The target was a high-potential iron-sulfur protein from Gammaproteobacteria: MPTRRNFLKTTAGLALIPLVNLPVTARAAEKVTEDDPTAMAMKYHHDATAAPRADKSGTAAADQFCHNCQFYTAADEGWGGCALFQNRLVAAEGWCIGWVPKAG

The starting binder was a nanobody (VHH): QVQLVESGGGLAKPGGSLRLSCVATGTDFIIIIMGWYRQAPGKDRELVAEIYDDGRTEYADSVKGRFTISRDDAKNAVYLQMSDLKSEDTAVYYCNILAIVRVGGRPTAGYYWGQGTRVTVSS

The predicted pose of the binder on its target:
Amino acid sequence: MPTRRNFLKTTAGLALIPLVNLPVTARAAEKVTEDDPTAMAMKYHHDATAAPRADKSGTAAADQFCHNCQFYTAADEGWGGCALFQNRLVAAEGWCIGWVPKAG
Amino acid sequence: QVQLVESGGGLAKPGGSLRLSCVATGTDFIIIIMGWYRQAPGKDRELVAEIYDDGRTEYADSVKGRFTISRDDAKNAVYLQMSDLKSEDTAVYYCNILAIVRVGGRPTAGYYWGQGTRVTVSS
Repeated sequence: MPTRRNFLKTTAGLALIPLVNLPVTARAAEKVTEDDPTAMAMKYHHDATAAPRADKSGTAAADQFCHNCQFYTAADEGWGGCALFQNRLVAAEGWCIGWVPKAG
Repeated sequence: QVQLVESGGGLAKPGGSLRLSCVATGTDFIIIIMGWYRQAPGKDRELVAEIYDDGRTEYADSVKGRFTISRDDAKNAVYLQMSDLKSEDTAVYYCNILAIVRVGGRPTAGYYWGQGTRVTVSS
């Protein structure tokens, strides 16, 4: 007996049988990787000290991190969602070129 | 959405010049990076030049000293002044931008490409 699972059954002439509802689980928030095409375009680094930061909006380059960015929302230890990356997880100590200080 | 309109491509002789232009149009966006990529027949697309919102520039080694990128944020435009053109500069040139776009007030990072403008350098 090979496999007994995941067999969708559809009967010919099925006007009386509704389409099979496949269970769909929402995927957990994905961590951004540094080689992701969007991450590369955004100059994203997990470690902000490796990133091409510059003084911006009254904040020194060395003080810019994801965790103090307007678009960041803390989630797991050391990680949070970034609105600019469709809420994928970025490192709290990371940085990207879209960095903007949190409003006051 | 943001649309990119490229112009300025065409035919040039070796040693000649061309100026590429790209204008971003659309609703409420802030452009972070503007740039030019190129793709020669049978080759991968490669970065030519990019310019940051703080004015910093990056160039491919093959074009340093010959090409100059600039941007005009009032017009949402990026330019590539190409001088001392060589046959190996023959390619389709693509404008590219990285922007923060507001759709219904929600900020989202957007990475947008033009459709390309052909540059041919030949005798």

The site combined helical target residues, including A41 and M42, with loops bearing hydrophobic F71, L84 and I97, charged K43, polar Q86 and the stretch from P52 to K56. The nanobody's CDR1 lay against target I97 and K43, its CDR2 reached K43, I97 and P52, and its CDR3 covered A41, M42, F71 and L84.

Numbering runs sequentially along each chain, without an antibody scheme. All structures and effects on binding described here were computed, and none came from an experiment. Each variant was made from, and compared with, the best design so far, called the parent sequence.

The first variant combined I32->L and Y52->T, and recognition of the target was predicted to deteriorate. Binder I32 in CDR1 had rested on target I97, and binder Y52 in CDR2 on K43 and I97. The variant could not be placed reliably, so its contacts were unknown. Threonine offers much less packing surface than tyrosine, but its effect was not isolated.

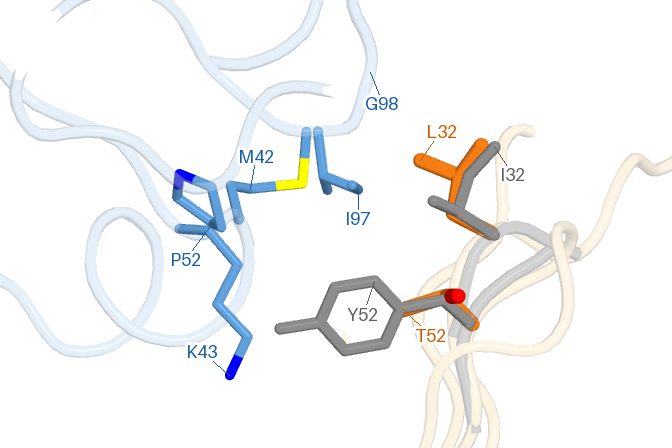
I32->L and Y52->T on the parent's pose, with old side chains gray, new ones orange, and target M42, K43, P52, I97 and G98 blue. Throughout, dashed lines are the polar contacts of just the one model drawn; a bond that most other predictions lack is treated as absent in the text.

Predicted binding after I100->L was reduced. In CDR3, I100 had packed against target F71 and L84, and no dependable pose emerged with leucine. Since the two side chains match in size and are both hydrophobic, the position of the branch probably mattered.

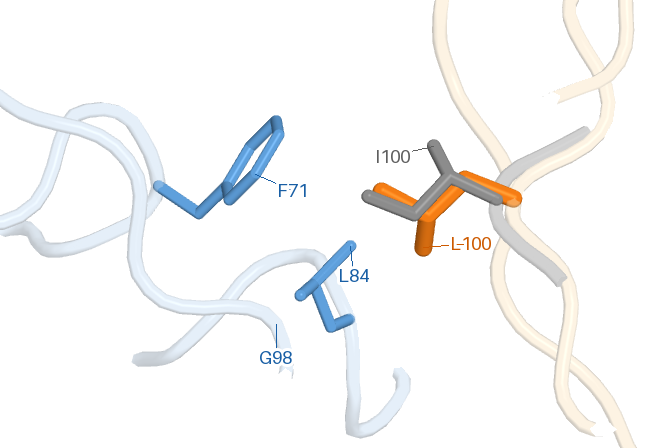
I100->L laid onto the parent's pose, beside target F71, L84 and G98.

Applied to the parent sequence, Y52->E, L98->Y and A109->D disfavored modelled binding. Binder L98 and A109 had both touched target M42, with A109 also meeting L84. The new arrangement was uncertain. Two acids at packing positions and a bulkier ring near the methionine were all plausible liabilities.

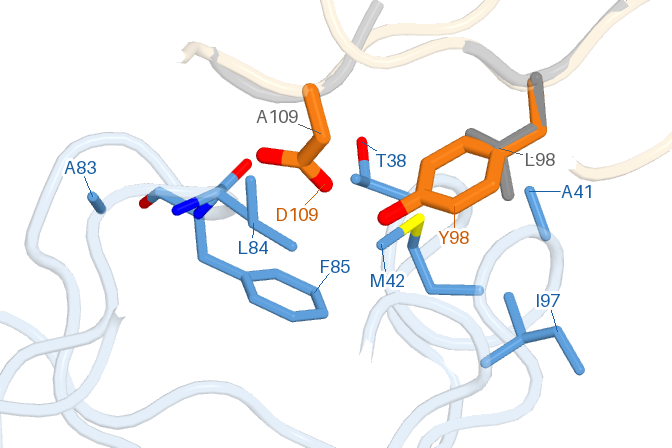
A109->D and L98->Y on the parent's pose, with target residues including A41, M42 and L84.

With I33->R, I100->L and Y111->A, recognition was expected to worsen. Binder I33 had lain against target K43 and I97, and binder Y111 against A41. No trustworthy pose replaced these contacts. Arginine may have been repelled by the lysine, and alanine lacked the ring's reach, although I100->L had already been unfavorable alone.

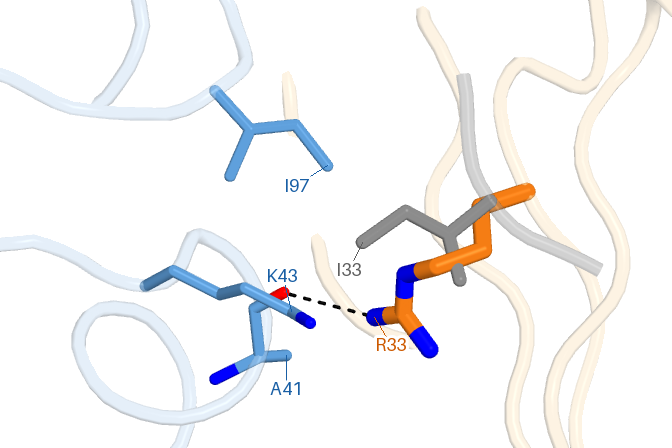
I33->R with target A41, K43 and I97.

Computed binding after I32->L alone was weaker. Isoleucine had contacted target I97, whereas the leucine variant had no well-defined placement. In this sequence even a shifted methyl group was poorly tolerated, for reasons the contacts did not reveal.

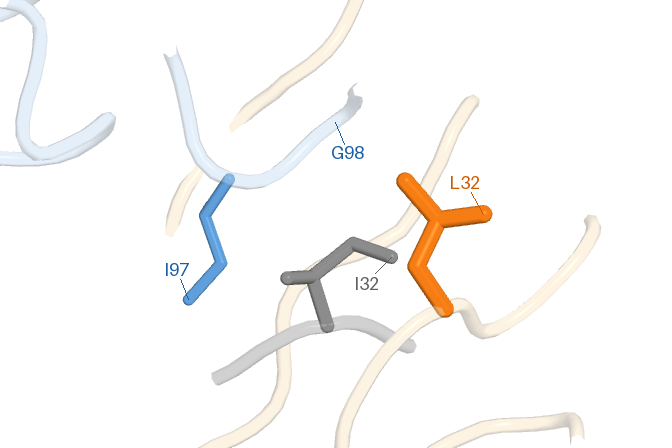
I32->L beside target I97 and G98.

Introduced together, I30->F, Y52->T and R56->I worked against predicted binding. Binder I30 had made no consistent contact, but Y52 had packed on the target and R56 had hydrogen-bonded to the backbone of target P52. Losing the ring or the hydrogen bond could have hurt, though the pose was unresolved and the mutations could not be separated.

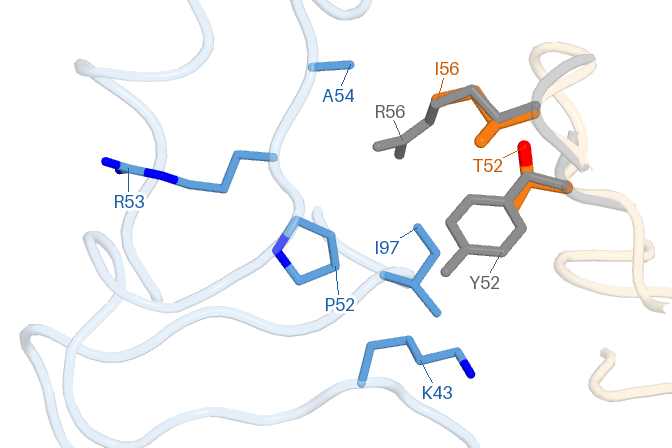
Y52->T and R56->I on the parent's pose, near target K43, P52, R53, A54 and I97.

When I32->L was paired with I100->V, recognition was predicted to improve greatly. Binder L32 now reached target M42 and G98 as well as I97, while the smaller V100 kept L84 and gave up F71. Elsewhere, binder L98 gained target A41, and binder T108 formed a hydrogen bond to the backbone of target L84.

Because I32->L alone had been unfavorable, valine made the difference in this background, whether by itself or in cooperation with leucine. It retains isoleucine's branch next to the backbone but is one carbon smaller, which may have let both loops settle closer. This variant became the parent sequence.

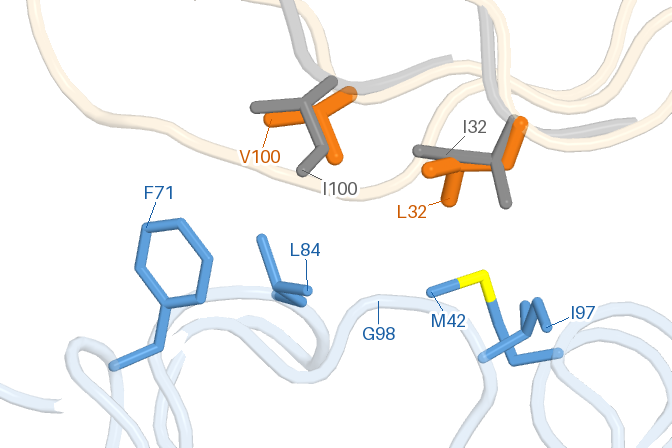
I32->L and I100->V among target M42, F71, L84, I97 and G98.

Predicted binding after L32->I, E50->M and L98->D fell sharply, and no reliable complex emerged. Binder E50 had formed a salt bridge with target K43, which methionine cannot make. Aspartate brought charge to a position that had packed on target A41 and M42, and the reversion removed the newly fitted leucine. Any of these could have contributed.

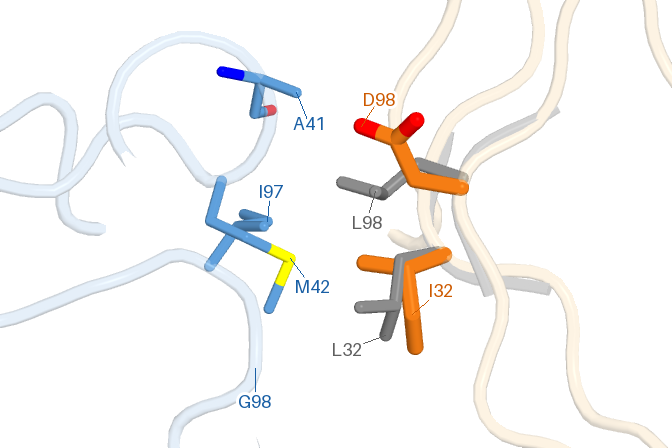
L32->I and L98->D on the parent's pose, with target A41, M42, I97 and G98.

Applied alone, D54->N strongly disfavored modelled binding. Binder D54 had only grazed target A54, yet its neutral counterpart left the nanobody without a convincing pose. So slight a contact did not explain so large a loss.

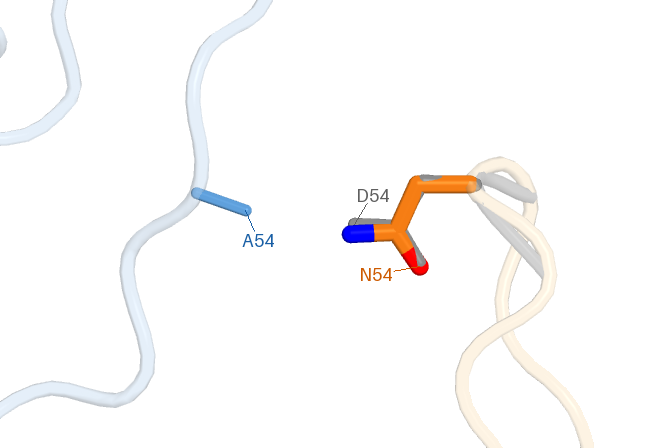
Binder D54->N laid onto the parent's pose, next to target A54.

With R56->I as the only mutation, recognition was expected to deteriorate severely. The arginine's hydrogen bond to the backbone of target P52 may have anchored CDR2. An isoleucine side chain cannot supply that bond, and the variant's placement was uncertain.

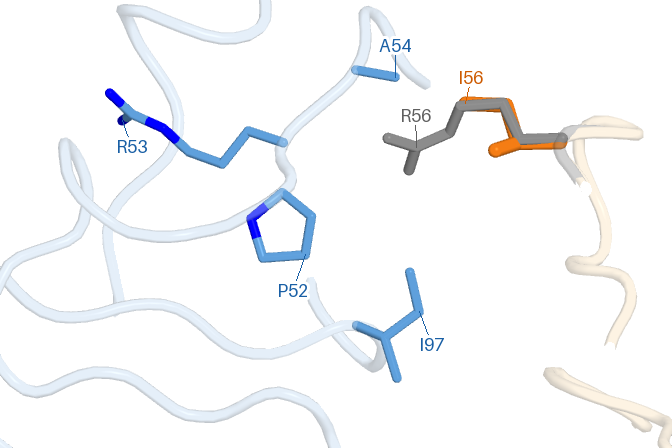
R56->I on the parent's pose, beside target P52, R53, A54 and I97.

Computed binding after A109->P was about unchanged. Binder A109 had packed on target M42 and shared a backbone hydrogen bond with L84. Proline, which has no backbone amide hydrogen, packed on both instead, and binder P107 also reached L84. However, binder T108 lost its hydrogen bond, and I33 and E50 lost their contacts with target K43. Gains and losses apparently cancelled, and the parent sequence was kept.

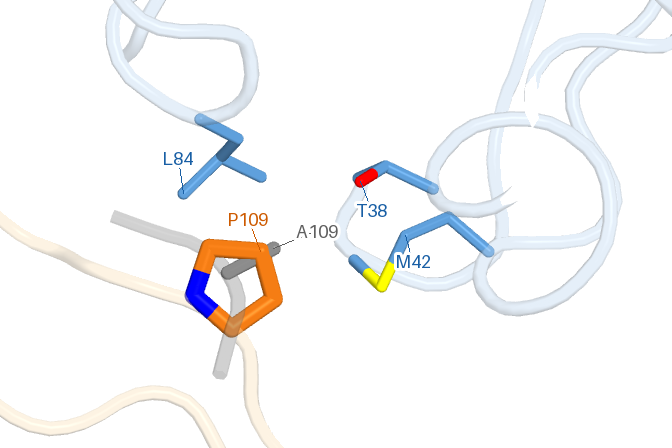
A109->P with target T38, M42 and L84.

Added to the parent sequence as a pair, R56->I and A109->P disfavored predicted binding. Binder I56 merely brushed target A54, in place of the bond to P52, while P109 lay on M42 and L84. Binder D54 gained packing on target A54, but I33 and E50 again left target K43, and Y52 left I97. The loosening around K43 and I97 may have added to the cost of losing arginine.

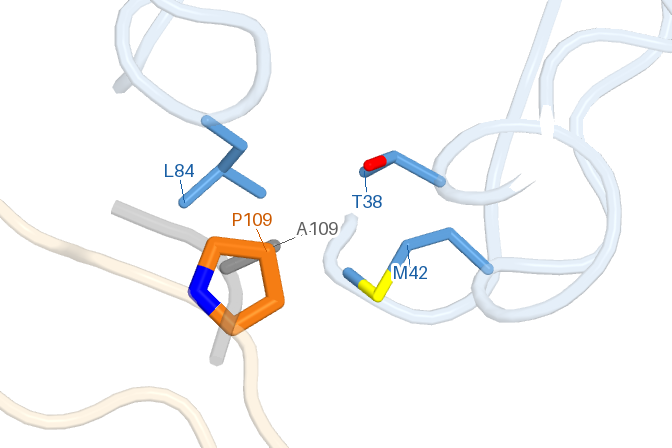
A109->P in the double variant, near target T38, M42 and L84.

Once E50->F, Y52->K and D53->E were made, recognition was predicted to decline steeply. Binder E50 and D53 had formed salt bridges with target K43 and K56, respectively. Removing one acid, lengthening the other and replacing a packing ring with a positive charge probably suited these lysines poorly, although no firm pose was available to confirm it.

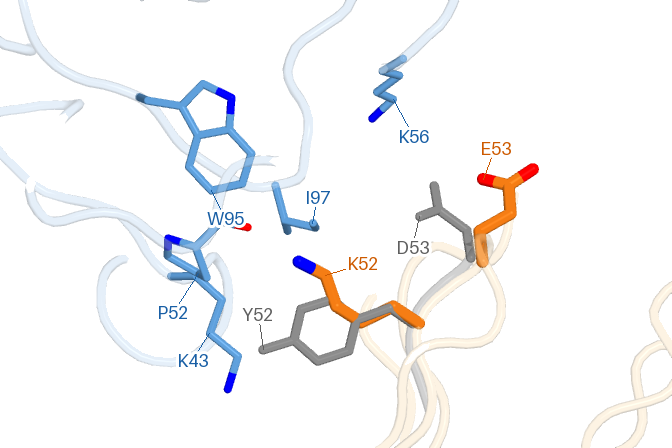
Y52->K and D53->E on the parent's pose, with target K43, P52, K56, W95 and I97.

Modelled binding after L32->D was greatly reduced, with no credible placement. Leucine had nestled against target M42, I97 and G98. A short, charged side chain there would probably pay for shedding water without finding a compensating partner.

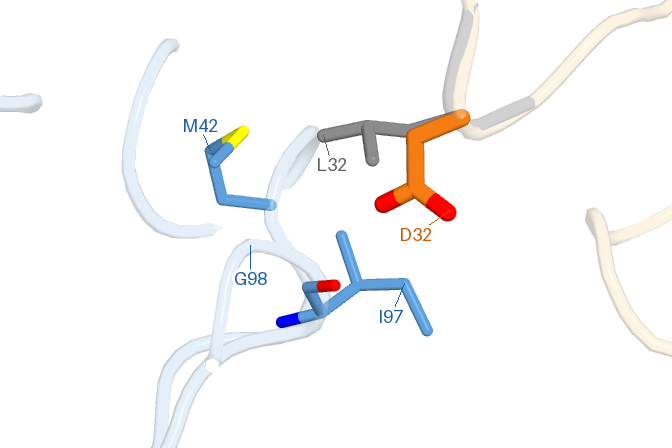
L32->D laid onto the parent's pose, by target M42, I97 and G98.

Applied to the parent sequence, P107->L weighed heavily against predicted binding. Binder P107 had rested on the ring of target F71, and the variant's contacts could not be established. Leucine is also hydrophobic, so proline's compact shape or its restraint of CDR3 was the likelier requirement.

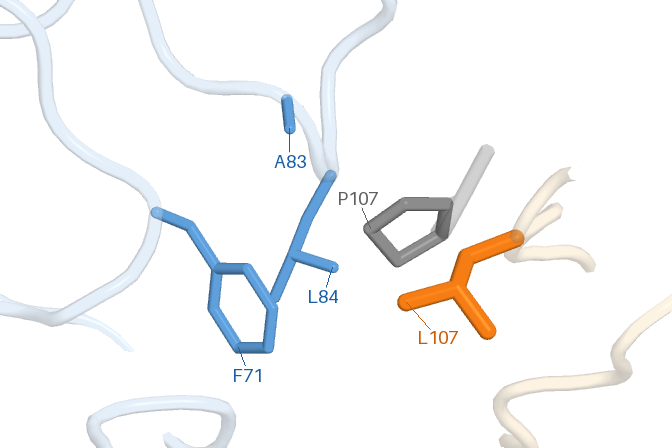
P107->L on the parent's pose, near target F71, A83 and L84.

With Y52->F and V100->L, recognition was expected to be far poorer. Binder Y52 had contacted target K43 and I97, and V100 had met L84, but the variant gave no settled pose. Leucine at position 100 had been unfavorable before, so the loss could not be pinned on the missing tyrosine hydroxyl.

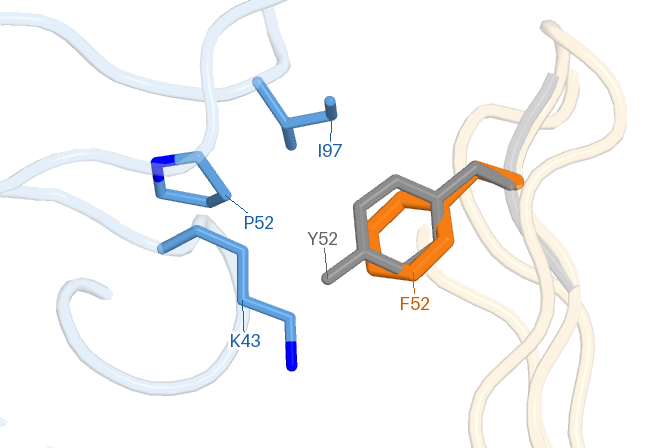
Y52->F on the parent's pose, beside target K43, P52 and I97.

Predicted binding after D54->N, R56->I and T108->Y was improved. Binder N54 now hydrogen-bonded to the backbone of target P52 and packed on A54 and K56, while binder I56 lay against P52 and A54. Binder Y108 only skimmed target Q86, giving up threonine's bond to L84. Binder Y52 gained target P52 and binder P107 gained L84, although L98 lost A41 and A109 lost its backbone bond.

D54->N and R56->I had each been very unfavorable alone. Together they appeared to exchange duties, with asparagine taking over the hydrogen bond and isoleucine adding nonpolar contact, though a contribution from T108->Y could not be excluded. All three passed into the new parent sequence.

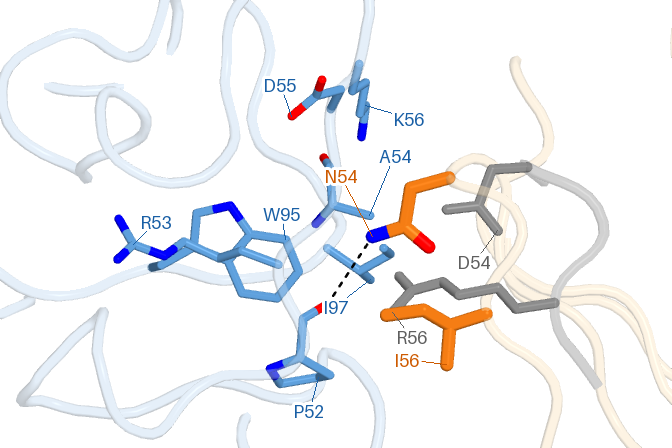
D54->N and R56->I with target residues including P52, A54, K56 and I97.

Applied to this parent sequence, A109->P favored modelled binding and was retained. Proline contacted target M42 just as alanine had, so the gains lay elsewhere: binder L98 recovered target A41, the backbone of binder P107 hydrogen-bonded to target Q86, and Y108 packed on that glutamine. The mutation had earlier been neutral. With the backbone bond at position 109 already gone, proline may have been able to stiffen CDR3 at less cost.

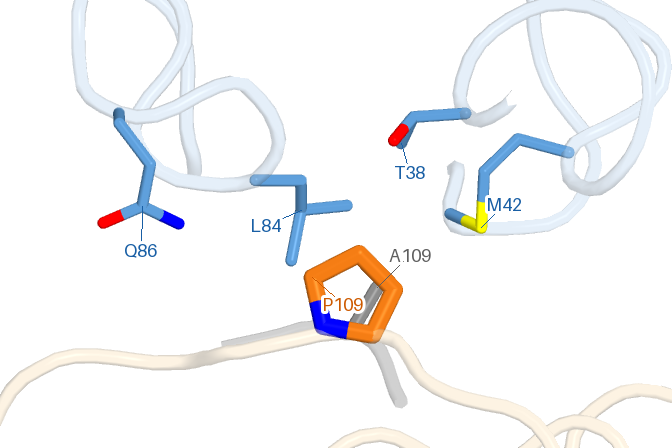
A109->P with target T38, M42, L84 and Q86.

The best design carried I32->L, D54->N, R56->I, I100->V, T108->Y and A109->P. It had a confidently modelled interface and was predicted to bind far better than the starting nanobody: QVQLVESGGGLAKPGGSLRLSCVATGTDFIILIMGWYRQAPGKDRELVAEIYDNGITEYADSVKGRFTISRDDAKNAVYLQMSDLKSEDTAVYYCNILAVVRVGGRPYPGYYWGQGTRVTVSS

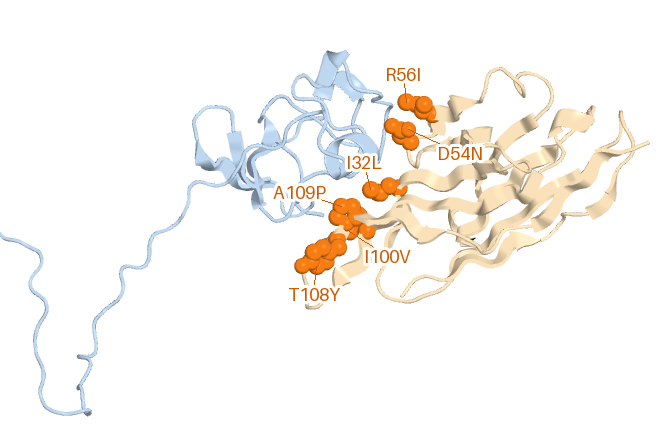
The whole final complex, with the target pale blue, the binder pale orange and side chains that differ from the start as orange spheres.

For this target, the predictions favored closely fitted hydrophobic packing flanked by polar anchors. In CDR1, aliphatic L32 and I33 covered target I97 and its neighbors. In CDR2, acidic E50 and D53 paired with target K43 and K56, and aromatic Y52 spanned K43, P52 and I97. The backbone of target P52 appeared to need a hydrogen-bond donor, supplied by either binder R56 or N54 accompanied by I56.

In CDR3, the predictions favored nonpolar L98, P109 and the ring of Y111 over target A41 and M42, a small branched V100 on L84, and P107 against F71, A83 and L84. Binder R106, the P107 backbone and Y108 engaged target Q86.

They disfavored aspartate at binder position 32, leucine at 100 or 107, and combinations that put charge on packing positions or removed the acid facing target K43. Binder L32, N54, I56 and P109 were favored only in particular company, so they are best carried over with the mutations that accompanied them.